The target is the plasmid maintenance system killer protein from Gammaproteobacteria.

Target sequence: MSYEFDDSDQRTRFDKSKHVSVSPSSMRKYHDWRRLIVDQNYSPKDAASAVGDSHYEQLKGKKFETYPIYSIRLNQTDRVTFIYPSSNSIKIINIGGHY

Starting binder sequence: QPLLSEELSKNILEGLELIIEEAPKKQKKKLKKMYKKVKKAIEKGDKKKLKKALNAVAKYLKKNPSKDSSVLFFQVTWVAYRNQAIEILEKQ

Co-folded model of the target and the binder:
Amino acid sequence: MSYEFDDSDQRTRFDKSKHVSVSPSSMRKYHDWRRLIVDQNYSPKDAASAVGDSHYEQLKGKKFETYPIYSIRLNQTDRVTFIYPSSNSIKIINIGGHY
Amino acid sequence: QPLLSEELSKNILEGLELIIEEAPKKQKKKLKKMYKKVKKAIEKGDKKKLKKALNAVAKYLKKNPSKDSSVLFFQVTWVAYRNQAIEILEKQ
């Protein structure tokens, strides 16, 4: 079982940006997390544990397009927020500093 | 009298180190050479050389996009740091 992983909106945002606060080390952790999910079929939660203490959590009361928002931490200031549009898909909402 | 903030300078240099680490062997020598020019220009506070060095890296990455989507995202992120730096340098 493999996850459909959609981070295309964030790649487009970064490509168009003149200001990106996400650090290179945060981007390394994000890609290690992504590779475990996409290439090795880890769940996002198990992948978060594997790349280190990433504090996988559901954000209470927060939704995107009716889906609960989940989060992992990349460092003290950077996090990834995402949703599960289906049982085997993940869509990245934001990569960067906490809202 | 630094040209860029400490944070942006660190992101530029560390981001390029990461790109070099992930680059194919045939690209590493060229990228390391450009890295040294960027680092030296930052250290010396040489605005013209820094702009030239940053632009050379961005041009190289755009001509040689990675086929690995994760590495491509690193390259896109680095180009964004360069855009921020150029905007700052143009206002000085």
């Amino acid at each position: 079982m493999s996850y459909e992983f959609d981070d295309s909106d964030q790649r487009t945002r970064f490509d168009k940006s003149k200001h990106v606060s996400v650090s290179p080390s945060s981007m390394r952790k994000y890609h290690d997390w992504r590779r475990l999910i996409v290439d090795q079929n880890y769940s996002p939660k198990d992948a978060a544990s594997a790349v280190g203490d990433s504090h996988y959590e559901q954000l209470k009361g927060k939704k995107f397009e009716t889906y609960p928002i989940y989060s992992i931490r990349l460092n003290q200031t950077d996090r990834v927020t995402f949703i599960y549009p289906s049982s085997n898909s993940i869509k990245i909402i934001n990569i960067g500093g906490h809202y | 009298q630094p040209l860029l903030s400490e944070e942006l300078s660190k992101n530029i240099l560390e981001g390029l180190e990461l790109i070099i680490e992930e680059a194919p062997k045939k690209q590493k020598k060229k990228l390391k050479k450009m890295y040294k020019k960027v680092k030296k220009a930052i250290e010396k506070g040489d605005k013209k050389k820094l702009k030239k060095a940053l632009n050379a890296v961005a041009k190289y990455l755009k001509k040689n996009p990675s086929k690995d989507s994760s590495v491509l995202f690193f390259q896109v992120t680095w180009v964004a740091y360069r855009n921020q730096a150029i905007e700052i340098l143009e206002k000085q």

All structures and changes in binding described here are computational predictions, not measurements.

## Round 1

Phe74Met + Gln84Asn alters the binder's fourth helix. Phe74 packs against target Met27, Arg28 and His31, while Gln84 meets target Lys18 and His19.

The pair is predicted to improve binding and becomes the parent. Met74 retains target Met27 and His31, Asn84 has no stable partner, and binder Glu22 gains a hydrogen bond to His31. Flexible methionine may fit here better than a rigid ring, though neither mutation is tested alone.

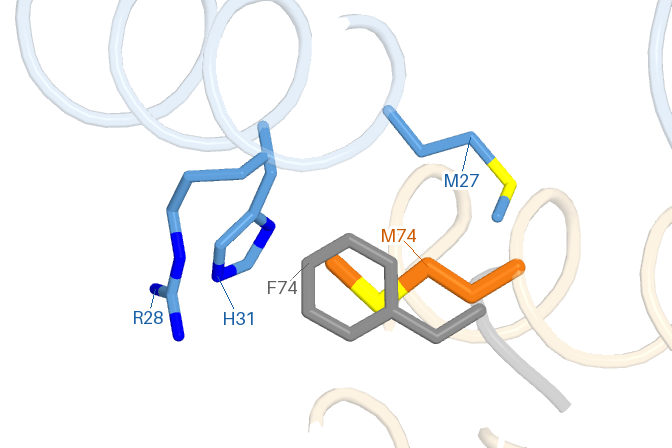
Phe74Met beside target Met27, Arg28 and His31, with the old side chain gray, the new one orange and target residues blue. These views use one predicted model apiece and draw its polar contacts as dashes; the text goes by what most predictions agree on, which may be fewer bonds.

## Round 2

Ser70Trp + Asn84Ile replaces a serine that touches target Tyr30 and hydrogen-bonds to His31, along with the unengaged Asn84.

This variant is expected to be a much weaker binder. Trp70 reaches target Met27 and still bonds to His31, while Ile84 only grazes the target. Binder Asp68 and Ser69 lose polar contacts, suggesting that the bulky indole displaces its neighbors.

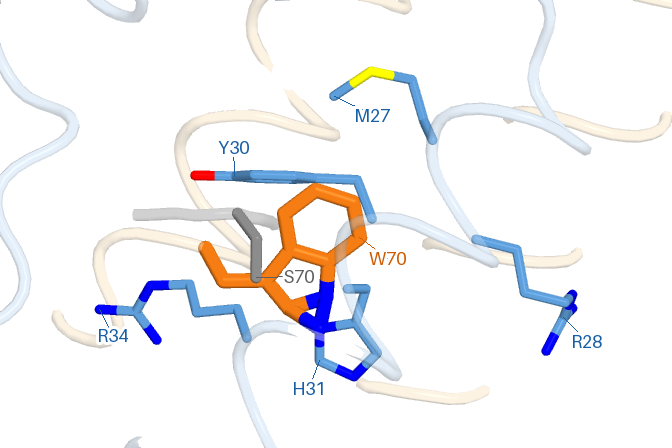
Ser70Trp with target Met27, Tyr30, His31 and Arg34.

## Round 3

In Leu61Ile + Phe73Val, the third-helix leucine only brushes target Phe14, whereas Phe73 packs against target Arg11, Val22, Met27 and Ile95.

The mutations are predicted to impair binding severely. Ile61 makes no lasting contact, and Val73 scarcely reaches the target. Valine is probably too short to fill the ring's pocket.

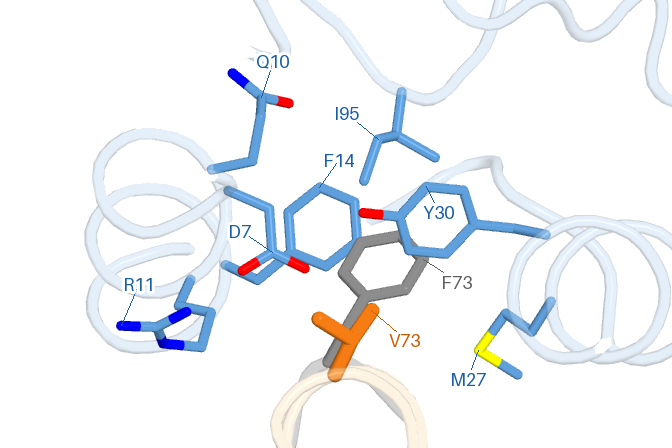
Phe73Val among target Arg11, Phe14, Met27, Tyr30 and Ile95.

## Round 4

Asp68Glu + Val71Ile + Gln75Ala changes a loop aspartate paired with target Arg34, a valine grazing target His31 and a glutamine resting on target Phe14.

A weaker binder is expected. Ile71 packs on His31, but Ala75 loses Phe14, and Glu68 switches to target Arg35, close to target Asp39. Charge repulsion and lost packing may both contribute.

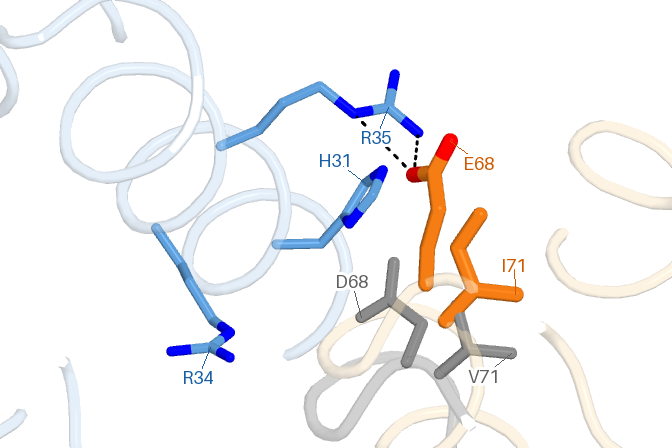
Asp68Glu and Val71Ile near target His31, Arg34 and Arg35.

## Round 5

Leu18Ala + Asp68Glu involves first-helix Leu18, which lies against target Met27 and Arg28, and Asp68, the partner of target Arg34.

Binding is predicted to be greatly impaired. No reliable pose emerges, so contacts cannot explain the result. Alanine could leave a gap, although Glu68 also features in the previous setback.

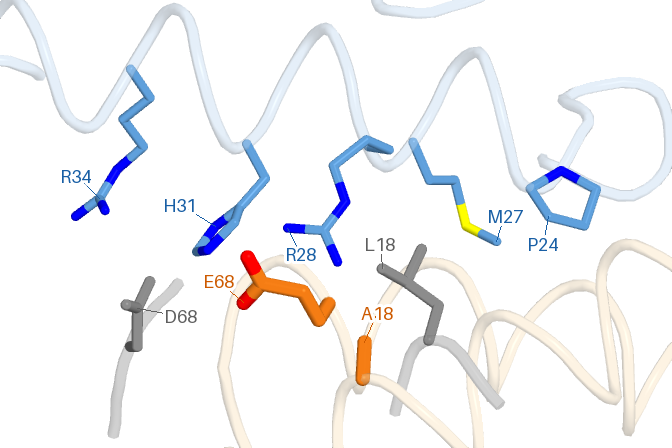
Leu18Ala and Asp68Glu laid onto the parent's pose, with target Met27, Arg28 and Arg34.

## Round 6

Glu14Asp + Glu21Asp + Glu22Pro alters the first helix. Glu14 packs on target Pro24, Glu21 and Glu22 form salt bridges with target Arg28, and Glu22 also hydrogen-bonds to target His31.

The result is expected to be a weaker binder. The pose shifts, and Asp14 keeps Pro24 while Asp21 and Pro22 disengage. Aspartate probably lacks the reach for Arg28, and proline removes a charge and may distort the helix.

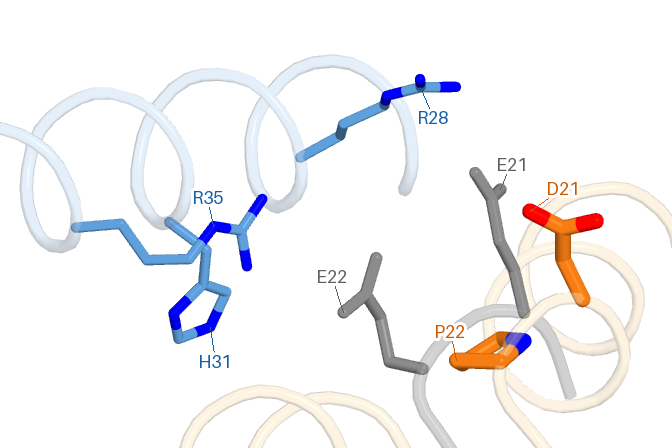
Glu22Pro and Glu21Asp opposite target Arg28, His31 and Arg35.

## Round 7

Glu22Ser + Gln75Asn + Asn83Glu replaces the glutamate bonded to target Arg28 and His31, the glutamine on target Phe14 and an asparagine with no steady partner.

Together they are predicted to impair binding sharply. Ser22 merely skims His31, Asn75 leaves Phe14, and Glu83 hardly touches target Lys18. Losing the Arg28 salt bridge is one plausible cause.

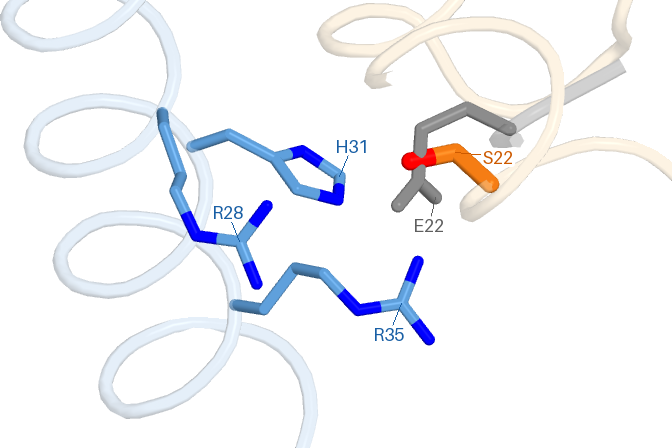
Glu22Ser facing target Arg28, His31 and Arg35.

## Round 8

Lys62Glu + Phe73Ile + Gln75Arg changes Lys62 and Gln75, both on target Phe14, and the ring lodged among target Arg11, Val22, Met27 and Ile95.

The variant is expected to be a weaker binder. Glu62 and Arg75 make no stable contact. Ile73 occupies the pocket but misses Val22 and Ile95, so it may fill the space less completely.

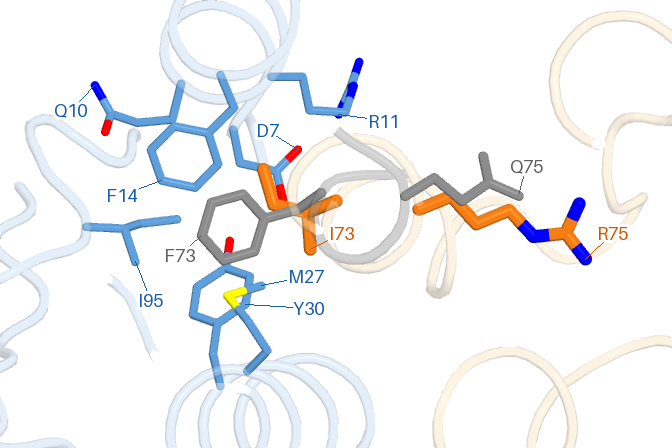
Phe73Ile and Gln75Arg with target Arg11, Phe14, Met27 and Ile95.

## Round 9

Met74Phe + Thr77Asn replaces two fourth-helix residues that touch target Met27, with Met74 also contacting target His31.

This combination is predicted to impair binding. Phe74 keeps the same partners, and Asn77 adds contact with target Ser21 and a hydrogen bond to the target Val22 backbone. The contacts do not explain the decline, though it fits a preference for methionine at 74.

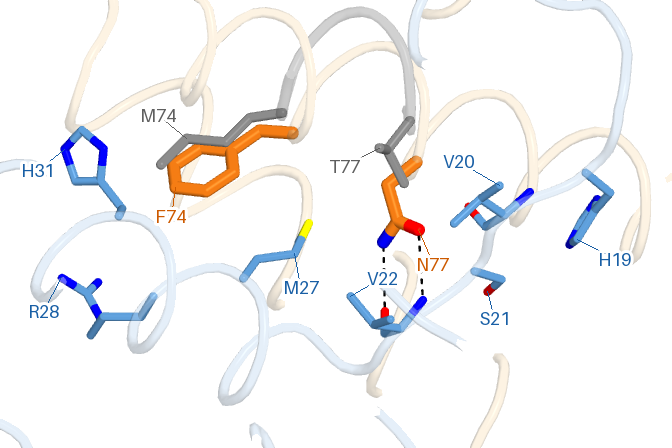
Thr77Asn and Met74Phe beside target Ser21, Val22, Met27 and His31.

## Round 10

Glu14Leu + Phe73Leu substitutes the glutamate on target Pro24 and the phenylalanine against target Arg11, Val22, Met27 and Ile95.

The expectation is a weaker binder. Leu14 keeps Pro24, while Leu73 touches target Asp7, Arg11, Phe14 and Tyr30 but loses Val22, Met27 and Ile95. An aliphatic side chain seems an incomplete substitute for the ring.

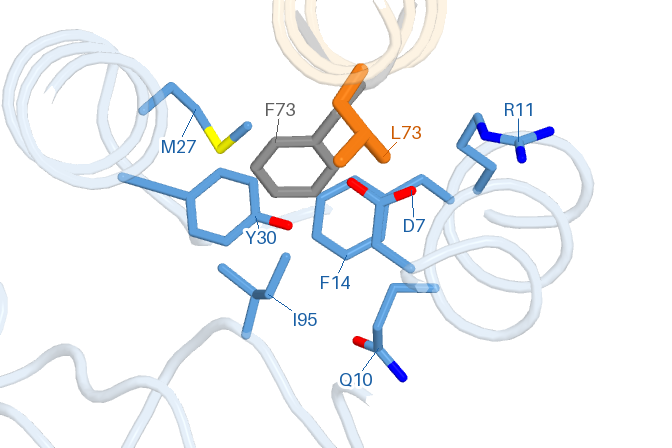
Phe73Leu amid target Asp7, Arg11, Phe14, Met27, Tyr30 and Ile95.

## Round 11

In Asn11Phe + Leu18Glu + Lys59Asp, Asn11 initially touches target Pro24, Leu18 packs on target Met27 and Arg28, and Lys59 has no steady contact.

The set is predicted to improve binding and becomes the parent. In a shifted pose, Phe11 covers target Ser21 through Pro24, Glu18 forms a salt bridge with Arg28, and Asp59 stays unengaged. Broader packing and charge pairing could both help, but their effects are not separated.

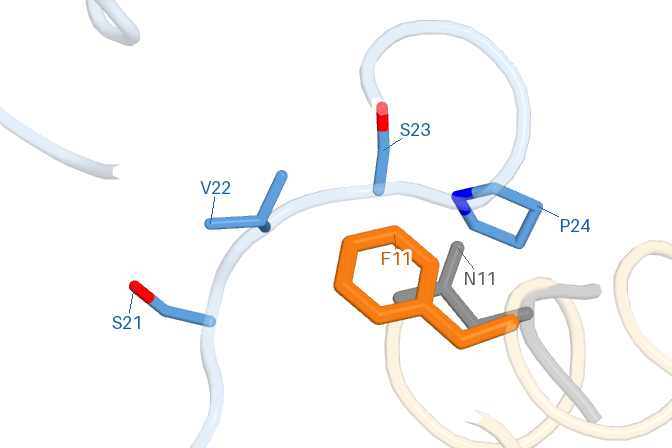
Asn11Phe against target Ser21, Val22, Ser23 and Pro24.

## Round 12

Val76Glu + Thr77Leu + Asn83Asp alters the fourth helix, where Val76 packs on target Arg11, Phe14 and Asp15, Thr77 on Phe14, and Asn83 on target Lys18.

A far weaker binder is expected. Glu76 trades its packing for a salt bridge with Arg11, Leu77 moves to target Val20 and Met27, and Asp83 barely reaches Lys18. The salt bridge may not repay the lost nonpolar contact.

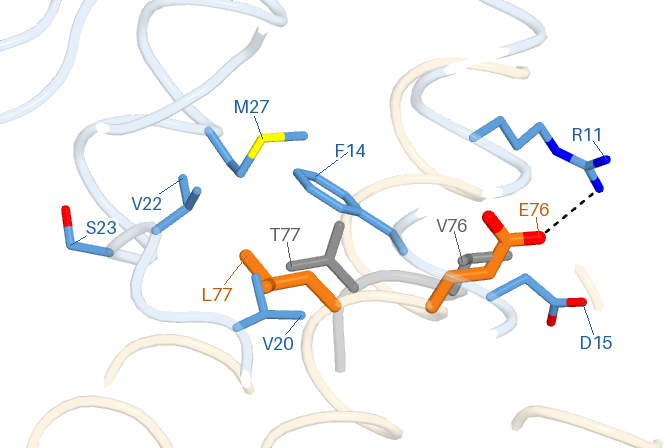
Thr77Leu and Val76Glu with target Arg11, Phe14, Asp15, Val20 and Met27.

## Round 13

Met74Phe + Asn84Gln restores two starting residues. In the parent, Met74 packs on target His31 and Asn84 grazes target Lys18 and His19.

The reversal is predicted to impair binding substantially. Phe74 touches target Pro24, Met27 and His31, and Gln84 packs on His19. These broader contacts do not account for the outcome, which nevertheless agrees with round 1.

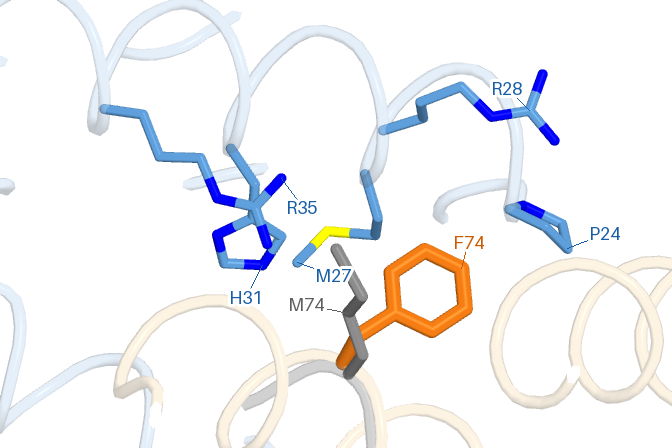
Met74Phe near target Pro24, Met27 and His31.

## Round 14

Phe11Leu + Leu72Trp + Asn84Glu replaces the ring covering target Ser21 through Pro24, a leucine with no steady partner and the asparagine skimming target Lys18 and His19.

This design is expected to be a much weaker binder. Its placement on the target is too uncertain to assign contacts. Loss of the ring, tryptophan's bulk or the added charge could each be responsible.

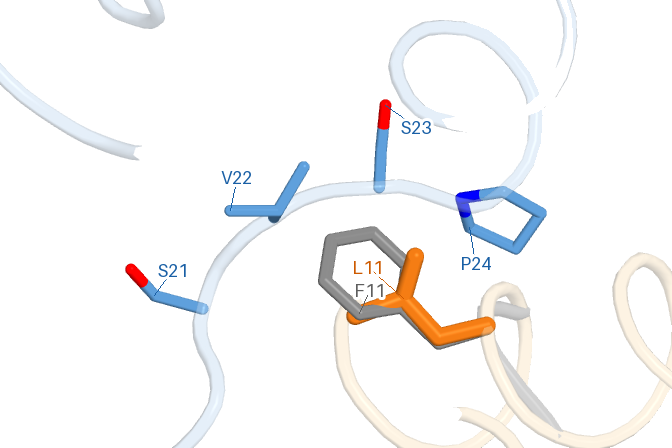
Phe11Leu laid onto the parent's pose, beside target Ser21 through Pro24.

## Round 15

Phe11Val + Val76Leu + Asn83Glu changes Phe11, over target Ser21 through Pro24; Val76, on target Arg11, Phe14 and Asp15; and Asn83, on target Lys18.

Binding is predicted to be strongly impaired. Val11 retains only Pro24, Leu76 touches Phe14 and Asp15, and Glu83 stays on Lys18. Reduced coverage at position 11 is a likely contributor, though the acid at 83 may also matter.

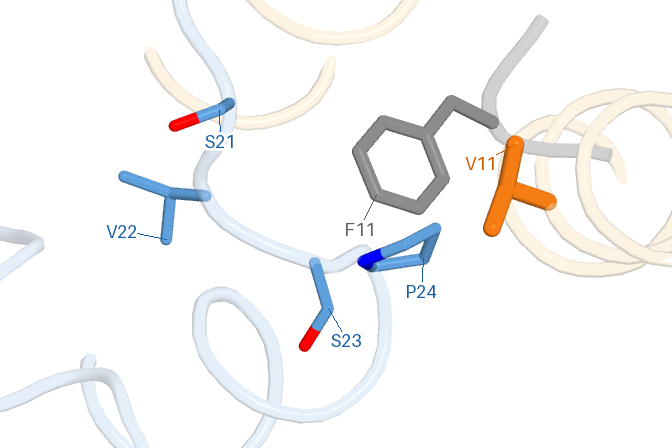
Phe11Val next to target Ser21 through Pro24.

## Round 16

Leu72Met + Val76Tyr replaces the unengaged Leu72 and the valine against target Arg11, Phe14 and Asp15.

The pair is expected to give a far weaker binder. Met72 brushes Arg11 and Tyr76 keeps valine's partners, but binder Phe73 loses contact with target His31. Tyrosine may be too large to let the helix settle.

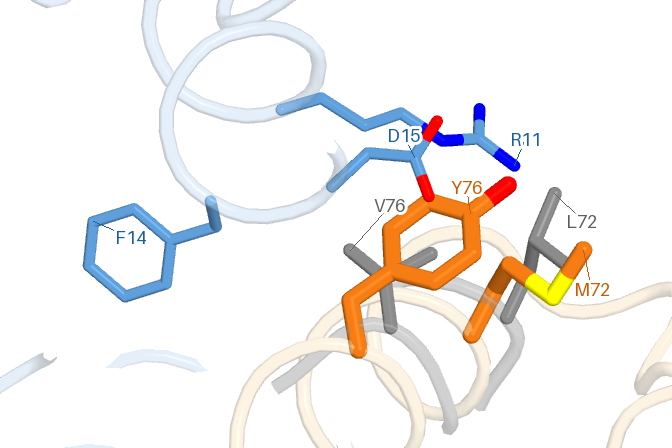
Val76Tyr and Leu72Met with target Arg11, Phe14 and Asp15.

## Round 17

In Glu14Ala + Val71Ala + Glu87Pro, the original residues respectively pack on target Pro24, graze target Arg35 and hydrogen-bond to target His19.

The mutations are predicted to impair binding severely, and no dependable pose is found. Proline cannot reproduce the His19 bond and may disrupt the fourth helix, but the cause remains unresolved.

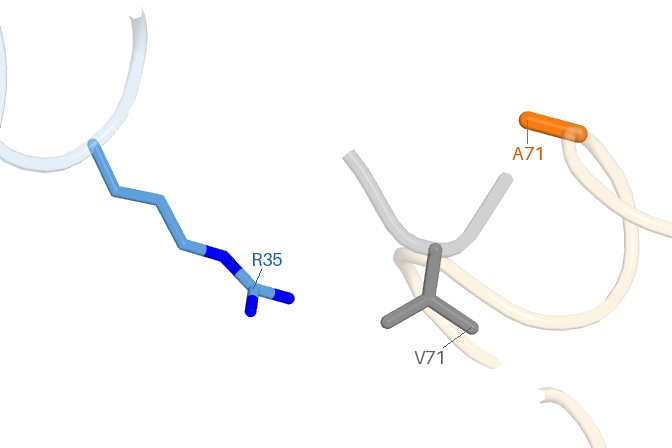
Val71Ala laid onto the parent's pose, near target Arg35.

## Round 18

Gly15Val + Val76Leu enlarges a first-helix glycine that barely meets target Pro24 and the valine on target Arg11, Phe14 and Asp15.

The variant is expected to be a stronger binder and becomes the parent. Val15 grazes target Arg28, and Leu76 packs on Arg11 and Asp15. Binder Glu7 gains hydrogen bonds to target Ser23 and Ser25, while binder Phe11 loses target Ser21 and Ser23. The gain may come from reseating the first helix. Leu76 also appears in round 15, so its own benefit is uncertain.

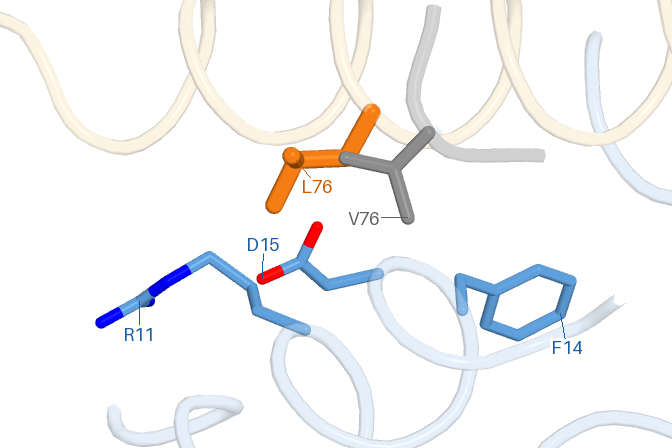
Val76Leu beside target Arg11, Phe14 and Asp15.

## Round 19

Leu76Glu + Asn83Asp replaces the leucine on target Arg11 and Asp15 and an asparagine that now hydrogen-bonds to the target Ser17 backbone.

These mutations are predicted to impair binding greatly. Glu76 forms a salt bridge with Arg11 but loses its packing, and Asp83 gives up the hydrogen bond. As in round 12, nearby target Asp15 may disfavor the acid at 76, while aspartate at 83 lacks asparagine's side-chain hydrogen-bond donor.

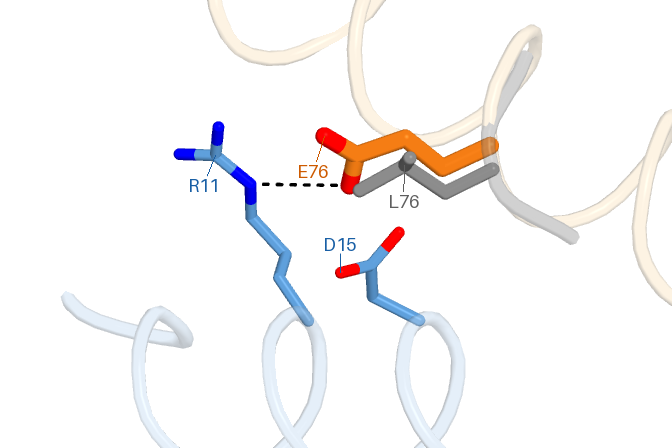
Leu76Glu opposite target Arg11 and Asp15.

## Final design and target preferences

The best design comes from round 18 and carries Asn11Phe + Gly15Val + Leu18Glu + Lys59Asp + Phe74Met + Val76Leu + Gln84Asn. It is expected to be a much stronger binder than the starting design, and its interface is modelled with confidence.

Final binder sequence: QPLLSEELSKFILEVLEEIIEEAPKKQKKKLKKMYKKVKKAIEKGDKKKLKKALNAVADYLKKNPSKDSSVLFMQLTWVAYRNNAIEILEKQ

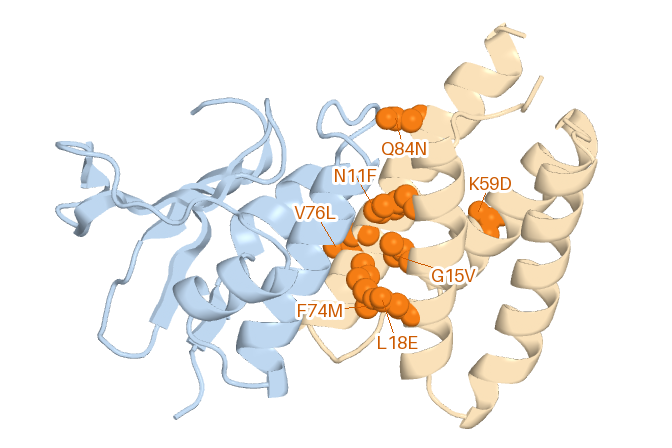
The final complex, with the target pale blue, the binder pale orange and side chains that differ from the start as orange spheres.

The predictions favor a fourth helix anchored by Phe73, in a pocket that includes target Phe14, Met27, Tyr30 and Ile95. Around it they favor flexible Met74 on target His31 and a medium-sized nonpolar residue at 76. Binder Thr77 and Tyr81 add packing and hydrogen bonds, although Tyr81 is never varied. Neutral Asn83 and Asn84, with Glu87, bond to the target loop from Ser17 to Val20, while small Ser70 bonds to target Arg34.

On the first helix, the predictions favor an aromatic residue at 11 over target Pro24, and glutamates at 14, 18 and 22 facing target Arg28 and Arg35.

Variants fare worse with smaller side chains at 11 or 73, tryptophan at 70, phenylalanine at 74, glutamate at 68 or 76, tyrosine at 76, acids at 83, or prolines in the contact helices. Because every round combines mutations, these preferences remain inferences.